Substitutions in a nanobody against flagellar protein FlbD

The target was flagellar protein FlbD from Lachnospiraceae: MIMLTKLNDEKIILNCEQVEAVEFIPEAKVIMMNGKFYIVKESGEEIIEKTIEYNGKIRSYVNK

The starting nanobody, numbered sequentially along its chain, was: DVQLQESGGGLVQAGGSLRLSCAASGSTSDIEIMGWWRQAPGKEREFVARIDSGGSTRLADSVKGRFTISIDSAENTLALQMNRLKPEDTAVYYCFAVGRRNYWGQGTQVTVSS

Predicted structure:
Amino acid sequence: MIMLTKLNDEKIILNCEQVEAVEFIPEAKVIMMNGKFYIVKESGEEIIEKTIEYNGKIRSYVNK
Amino acid sequence: DVQLQESGGGLVQAGGSLRLSCAASGSTSDIEIMGWWRQAPGKEREFVARIDSGGSTRLADSVKGRFTISIDSAENTLALQMNRLKPEDTAVYYCFAVGRRNYWGQGTQVTVSS
Repeated sequence: MIMLTKLNDEKIILNCEQVEAVEFIPEAKVIMMNGKFYIVKESGEEIIEKTIEYNGKIRSYVNK
Repeated sequence: DVQLQESGGGLVQAGGSLRLSCAASGSTSDIEIMGWWRQAPGKEREFVARIDSGGSTRLADSVKGRFTISIDSAENTLALQMNRLKPEDTAVYYCFAVGRRNYWGQGTQVTVSS
């Protein structure tokens, strides 16, 4: 789960495992596997970083 | 589907002005962004300007202060006002719309002569 910011400053939490693709237009367009999409202020690097951070937290629980 | 029709391109002298229009028709309810990209000969397509459904705009640094983007929500018409045109603004200008799918117009030629 990662938190992103829509262009109107509304926050959204989405399941990063359900993201199909991210297009740049020039903002990031996050395309979900169910066909929904979100245009967000975060850069591609920020989205990747948040995804890595979330997955790292999950794996730290599994290793305990 | 969405159809985009550009108009207003042409030949203009440097320092002049030109106004591009893009009419959107079809299933436009999902469109959240409309904008303009351009492609000069031998170059990659580059972003020019976009406007979102709330009226917020973004312009490329190369055109800030010279170009203005607007939308007439009653007629579903996007406009690009181009002032103080330079020869380097010469390109094919593409209307662009973003919804569930991304849509492109056919392009309109803008030529700025010195």

Every structure and binding effect described here was computed rather than measured.

The first mutant changed S to Q at position 56 in the binder's CDR2 and was predicted to be affinity-neutral. The serine had made no consistent contact with the target, and the longer glutamine only grazed target L7, apparently too little to matter. The starting design remained the baseline.

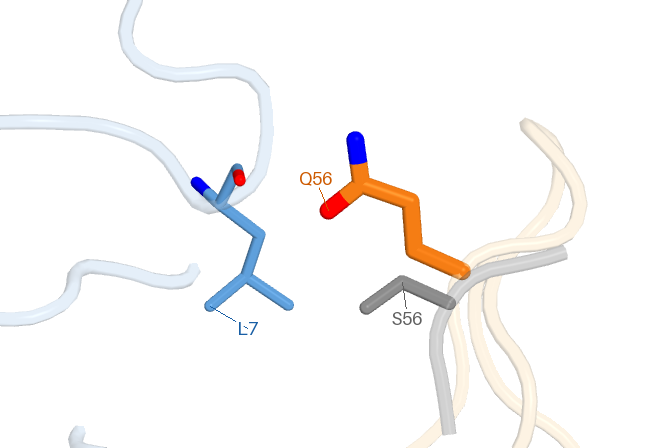
S to Q at position 56, with the old side chain in gray, the new one in orange and target L7 in blue. These views use one predicted model apiece and draw its polar contacts as dashes; the text follows the consensus of the predictions, so the two can differ.

Following D to E at position 52, F to Y at position 96 and G to F at position 99, the complex was predicted to be less stable. In the baseline, binder D52 had brushed target L7, F96 had rested against target I25, and the G99 backbone had hydrogen-bonded to target K29. The mutant could not be placed reliably, so the loss could not be traced to any one substitution, and the set was dropped.

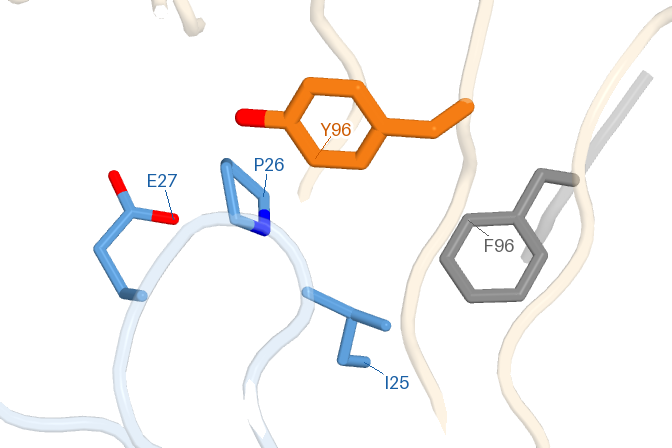
F to Y at position 96, with target I25, P26 and E27.

With G to Y at position 99 alone, in CDR3, predicted binding was worse. The glycine had bonded to target K29 through its backbone, which required no side chain. The mutant's binding geometry was uncertain, but a plausible reading was that an aromatic ring did not fit here, which would also agree with the previous result. The baseline kept its glycine.

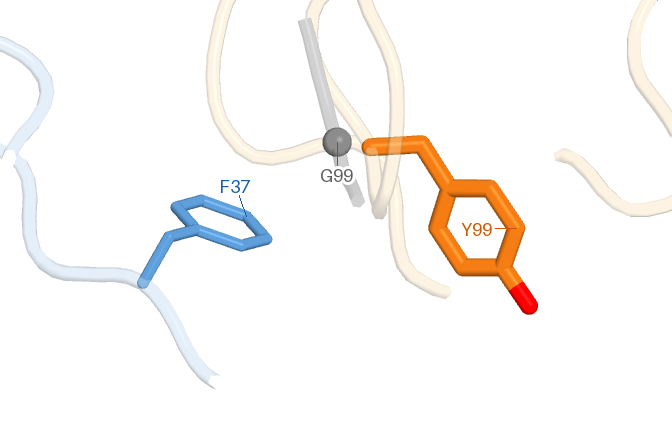
G to Y at position 99, with target F37.

Changing I to K at position 33 and F to M at position 96 disfavored binding in the prediction, and neither was kept. Binder I33, in CDR1, had lain against target L7 and I39, and F96 against target I25. No dependable arrangement emerged for the mutant. A charge beside hydrophobic side chains could have been costly, as could the loss of the aromatic ring.

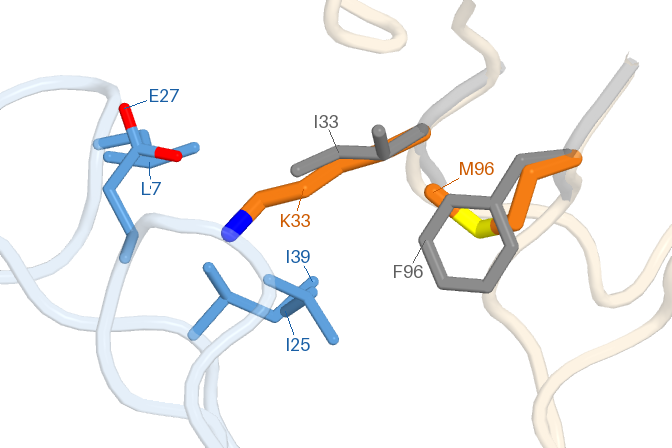
I to K at position 33 and F to M at position 96, overlaid on the baseline pose with target L7, I25, E27 and I39.

The pairing of I to L at position 33 with R to P at position 100 was computed to be affinity-neutral. The leucine stayed against target I39 but lost target L7. The proline preserved the backbone hydrogen bond to target K29 and added contact with target F37. A small loss and a small gain may have cancelled, and the baseline stood.

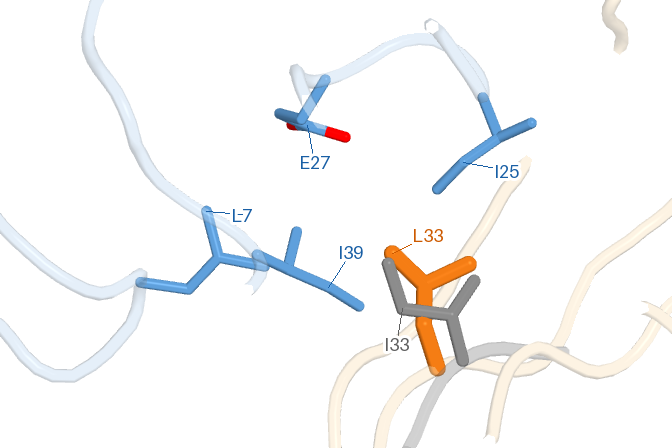
I to L at position 33, with target L7, I25, E27 and I39.

After F to Y at position 96 on its own, the modelled complex was more stable. The tyrosine kept the ring contact with target I25 and added a hydrogen bond to that residue's backbone, while binder W37 in the framework gained contact with target P26. The hydroxyl probably helped anchor this target loop. This mutant became the baseline, and it suggested that the second mutant had suffered from its changes at position 52 or 99.

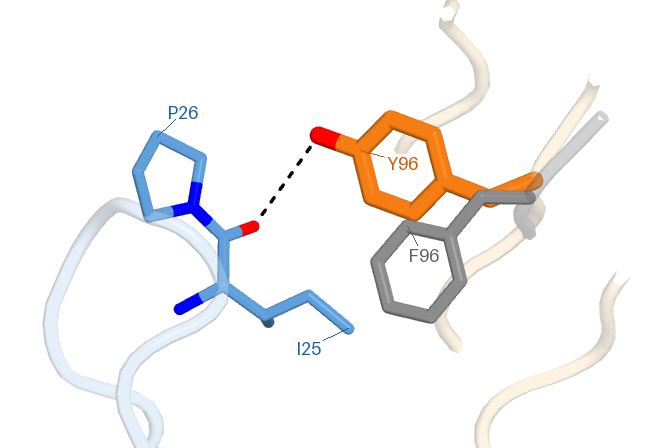
F to Y at position 96, with target I25 and P26.

With R to Y at position 58 and Y to F at position 96, predicted binding was much worse, and the pair was discarded. The mutant had no trustworthy placement, but its side chains could supply neither the salt bridge from binder R58 to target E27 nor the hydroxyl bond to target I25. Since the drop was larger than the earlier gain at position 96, losing the arginine probably contributed.

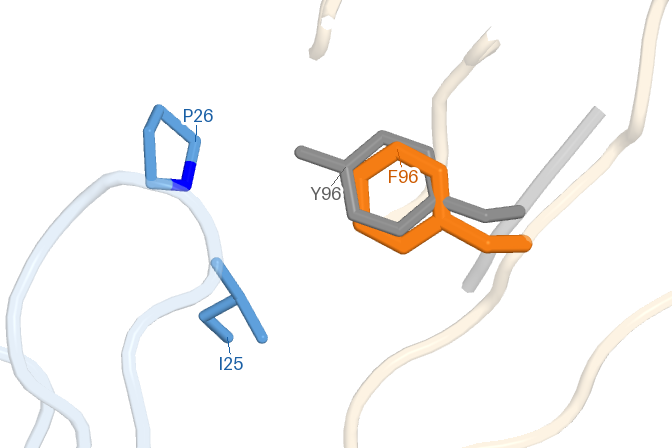
Y to F at position 96, with target I25 and P26.

Substituting I to F at position 33 and R to K at position 100 was predicted to disfavor binding. The phenylalanine reached target I25 as well as L7 and I39. The lysine kept the backbone bond to target K29 but exchanged the arginine's hydrogen bond to the target G35 backbone for contact with target F37. Elsewhere, binder E32 gained target I39 and binder V98 lost target K29. The added contacts apparently did not repay the lost ones, and the baseline was unchanged.

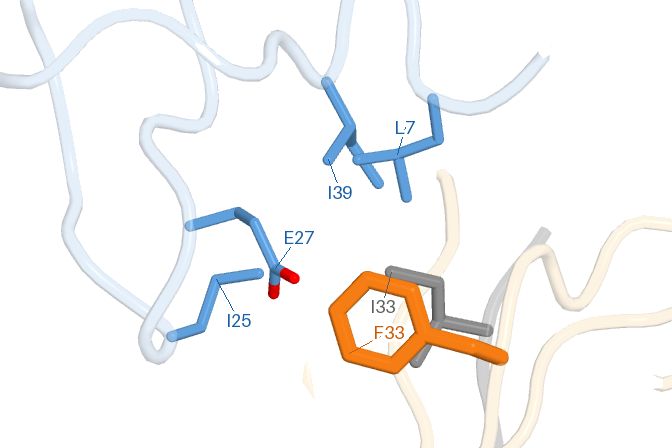
I to F at position 33, with target L7, I25, E27 and I39.

For R to L at position 50 in CDR2, the prediction was strongly affinity-reducing. The arginine had formed a salt bridge with target E27, which leucine could not replace, and the mutant found no well-defined position on the target. This suggested that binder R58 was not a sufficient partner for that glutamate by itself. R50 stayed.

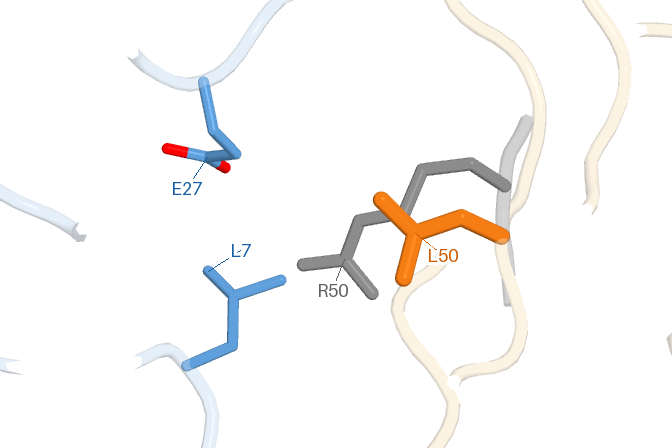
R to L at position 50, with target L7 and E27.

Following E to R at position 32 in CDR1, the complex was computed to be less stable, so the glutamate was retained. Both side chains lay against target F37, and the contacts did not explain the difference.

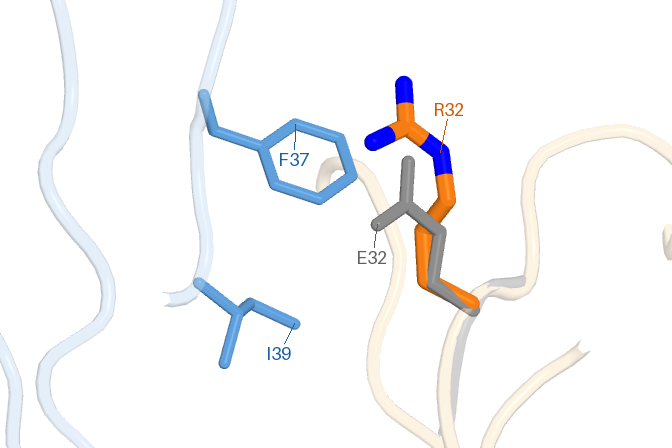
E to R at position 32, with target F37 and I39.

Under R to D at position 50, expected binding was much worse, and the substitution was dropped. No reliable geometry was obtained. Aspartate could not form the salt bridge with target E27 and may have repelled it, although the similar result with neutral leucine suggested that losing the arginine was damaging enough.

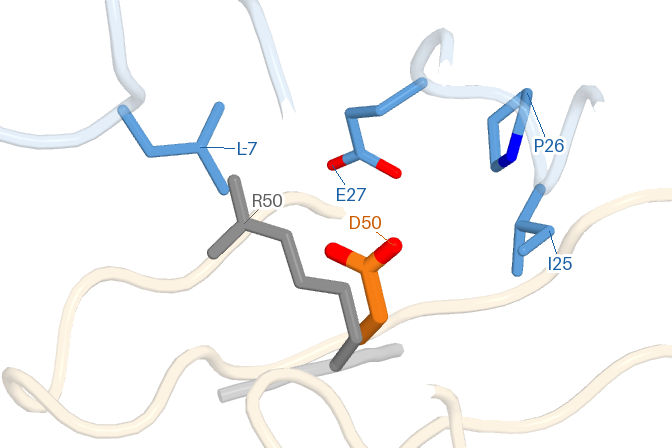
R to D at position 50, with target L7, I25, P26 and E27.

Within CDR3, V to T at position 98, G to D at position 99 and N to S at position 102 together strongly disfavored predicted binding. Binder V98 had sat against target I25 and K29, and the G99 backbone had bonded to that lysine. Binder N102 had hydrogen-bonded to target E23 and K29 while touching I25. The mutant's contacts could not be assigned. Added polarity at 98, a charge at 99 or shorter reach at 102 could each have hurt, and none was carried forward.

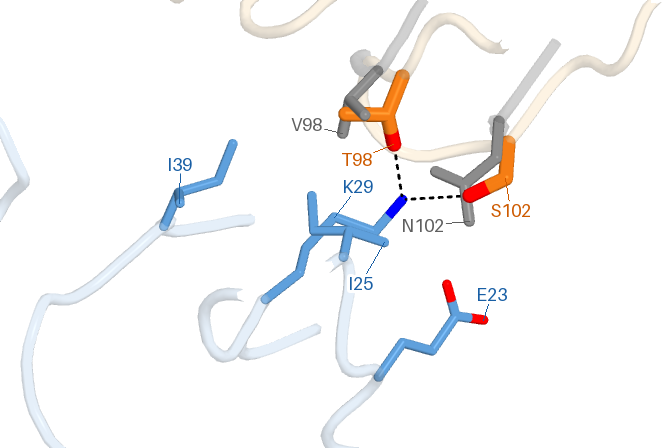
N to S at position 102 and V to T at position 98, with target E23, I25, K29 and I39.

The combination of D to S at position 30, Y to F at position 96 and R to P at position 100 was predicted to be strongly affinity-reducing and was set aside. Binder position 30 only skimmed target F37 either way. Binder F96 lost the hydrogen bond and most of the contact with target I25. The proline kept the backbone bond to target K29 and met F37, but gave up the bond to target G35. The lost bonds to the target backbone were the likeliest explanation.

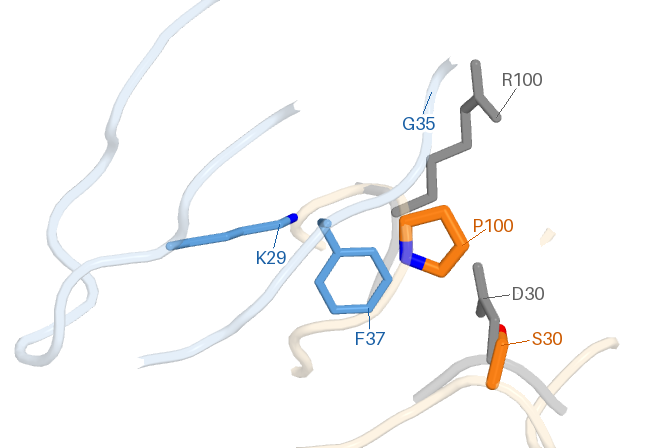
R to P at position 100 and D to S at position 30, with target K29, G35 and F37.

After R to F at position 50 and R to W at position 100, the modelled complex was far less stable, and both arginines stayed. The phenylalanine lay against target P26 and E27 with no salt bridge. The tryptophan held the backbone bond to target K29 and touched F37, but lost the bond to target G35. Aromatic contact seemed a poor replacement for these polar interactions, in line with the other substitutions at position 50.

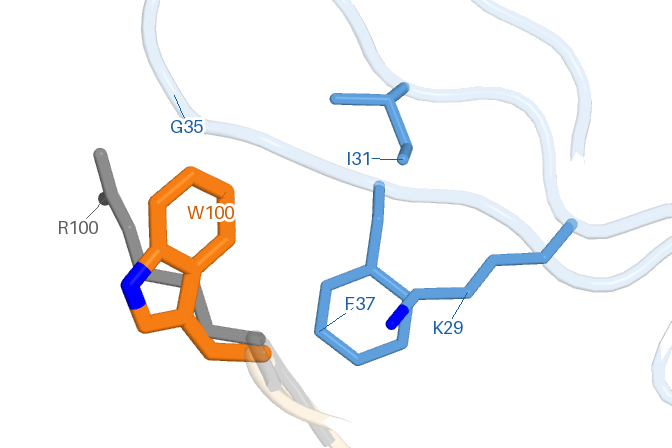
R to W at position 100, with target K29, I31, G35 and F37.

With D to Y at position 52 and S to Q at position 56, predicted binding was better. Where the aspartate had only grazed target L7, the tyrosine settled against L7 and N8. The glutamine also reached target N8, while binder I33 lost its contact with target L7. Fuller coverage of this target loop probably accounted for the gain. Q56 had been neutral alone in the starting design, which pointed to the tyrosine or to the two acting together. Both entered the baseline.

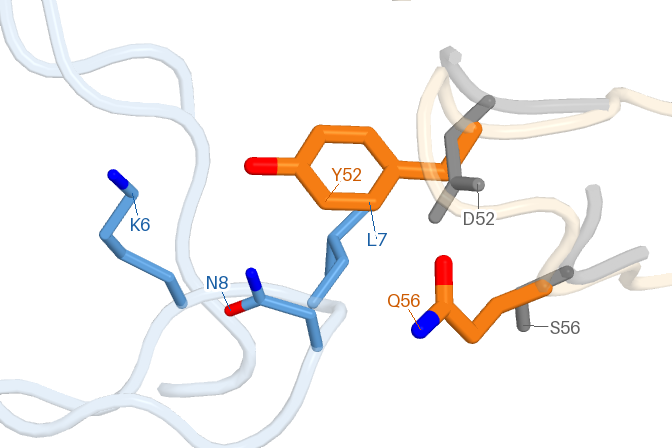
D to Y at position 52 and S to Q at position 56, with target K6, L7 and N8.

Changing E to Q at position 32 had a neutral influence on computed binding. The similarly shaped glutamine rested on target F37 as the glutamate had, suggesting that the negative charge was dispensable. The baseline did not change.

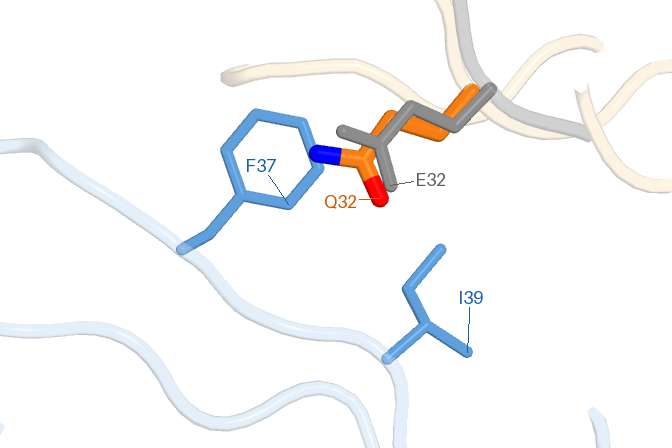
E to Q at position 32, with target F37 and I39.

For Y to K at position 96, the prediction was strongly affinity-reducing, and the tyrosine was kept. The lysine made only glancing contact with target I25 and no hydrogen bond to it. Binder W37 lost target P26 and binder V98 lost target I39, although binder R58 picked up P26. A flexible, charged chain apparently could not stand in for a ring that also helped seat its neighbors.

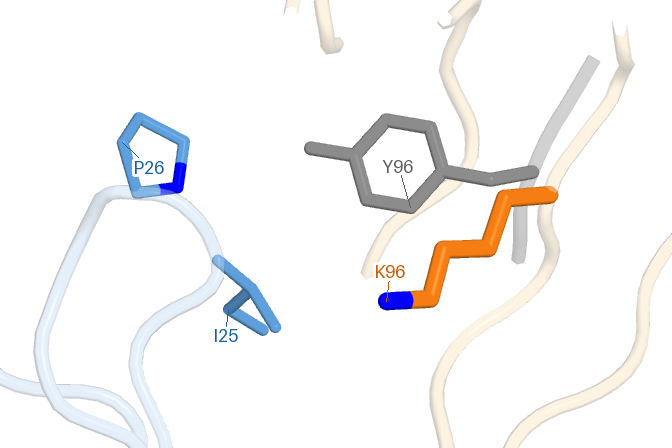
Y to K at position 96, with target I25 and P26.

Following E to Q at position 32, I to M at position 33 and G to A at position 99, the complex was predicted to be more stable. The glutamine stayed against target F37 and now also hydrogen-bonded to its backbone. The methionine maintained contact with target I39, which binder Y52 now reached too. The alanine kept the backbone bond to target K29, presumably being small enough to fit. Q32 alone had been neutral, so the gain seemed to need at least one of its companions. All three were carried forward.

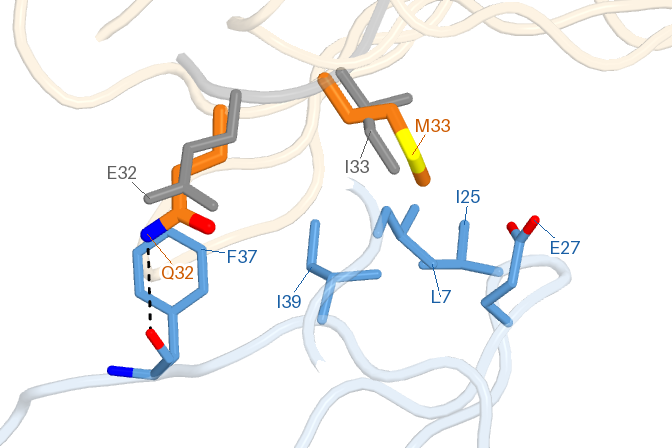
I to M at position 33 and E to Q at position 32, with target L7, I25, E27, F37 and I39.

That mutant was the best overall, with a confidently modelled interface and far better predicted binding than the starting nanobody. It carried Q32, M33, Y52, Q56, Y96 and A99: DVQLQESGGGLVQAGGSLRLSCAASGSTSDIQMMGWWRQAPGKEREFVARIYSGGQTRLADSVKGRFTISIDSAENTLALQMNRLKPEDTAVYYCYAVARRNYWGQGTQVTVSS

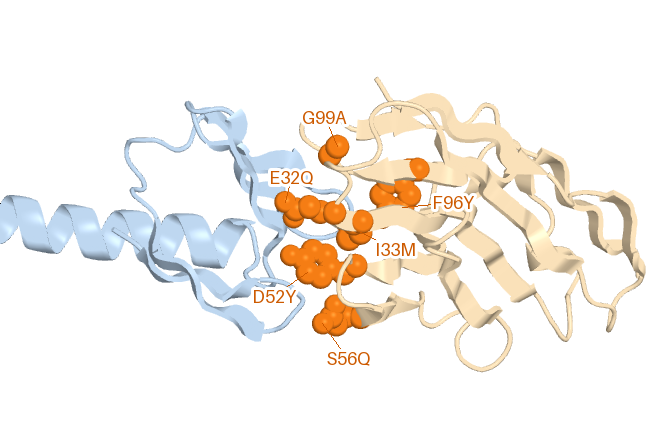
The whole final complex, with the target in pale blue, the binder in pale orange and the side chains that differ from the start as orange spheres.

Taken together, the predictions favored a binder that gripped the target loop from I25 to E27. That meant arginines at binder positions 50 and 58 to pair with target E27, and tyrosine at 96 to cover target I25 and bond to its backbone. The binder's framework aromatics W37, F47 and W104 completed the contact around target I25 and P26.

Along the target's strands, the predictions favored hydrophobic V98, a small residue at 99 and the hydrogen-bonding N102, all gathered around target K29. Binder R100 bonded to target K29 and G35 and, in the final model, formed a salt bridge with target E20. Binder Y52 and Q56 were favored as a pair over target L7 and N8, and Q32 and M33, introduced alongside A99, suited target F37 and I39.

The clearest things to avoid, by prediction, were replacing R50 with a hydrophobic or acidic residue, giving up the tyrosine at 96, and placing an aromatic ring at 99 or arginine at 32. Mutants that traded the hydrogen bond between binder R100 and target G35 for contact with target F37 also fared worse, though always in combination with other substitutions.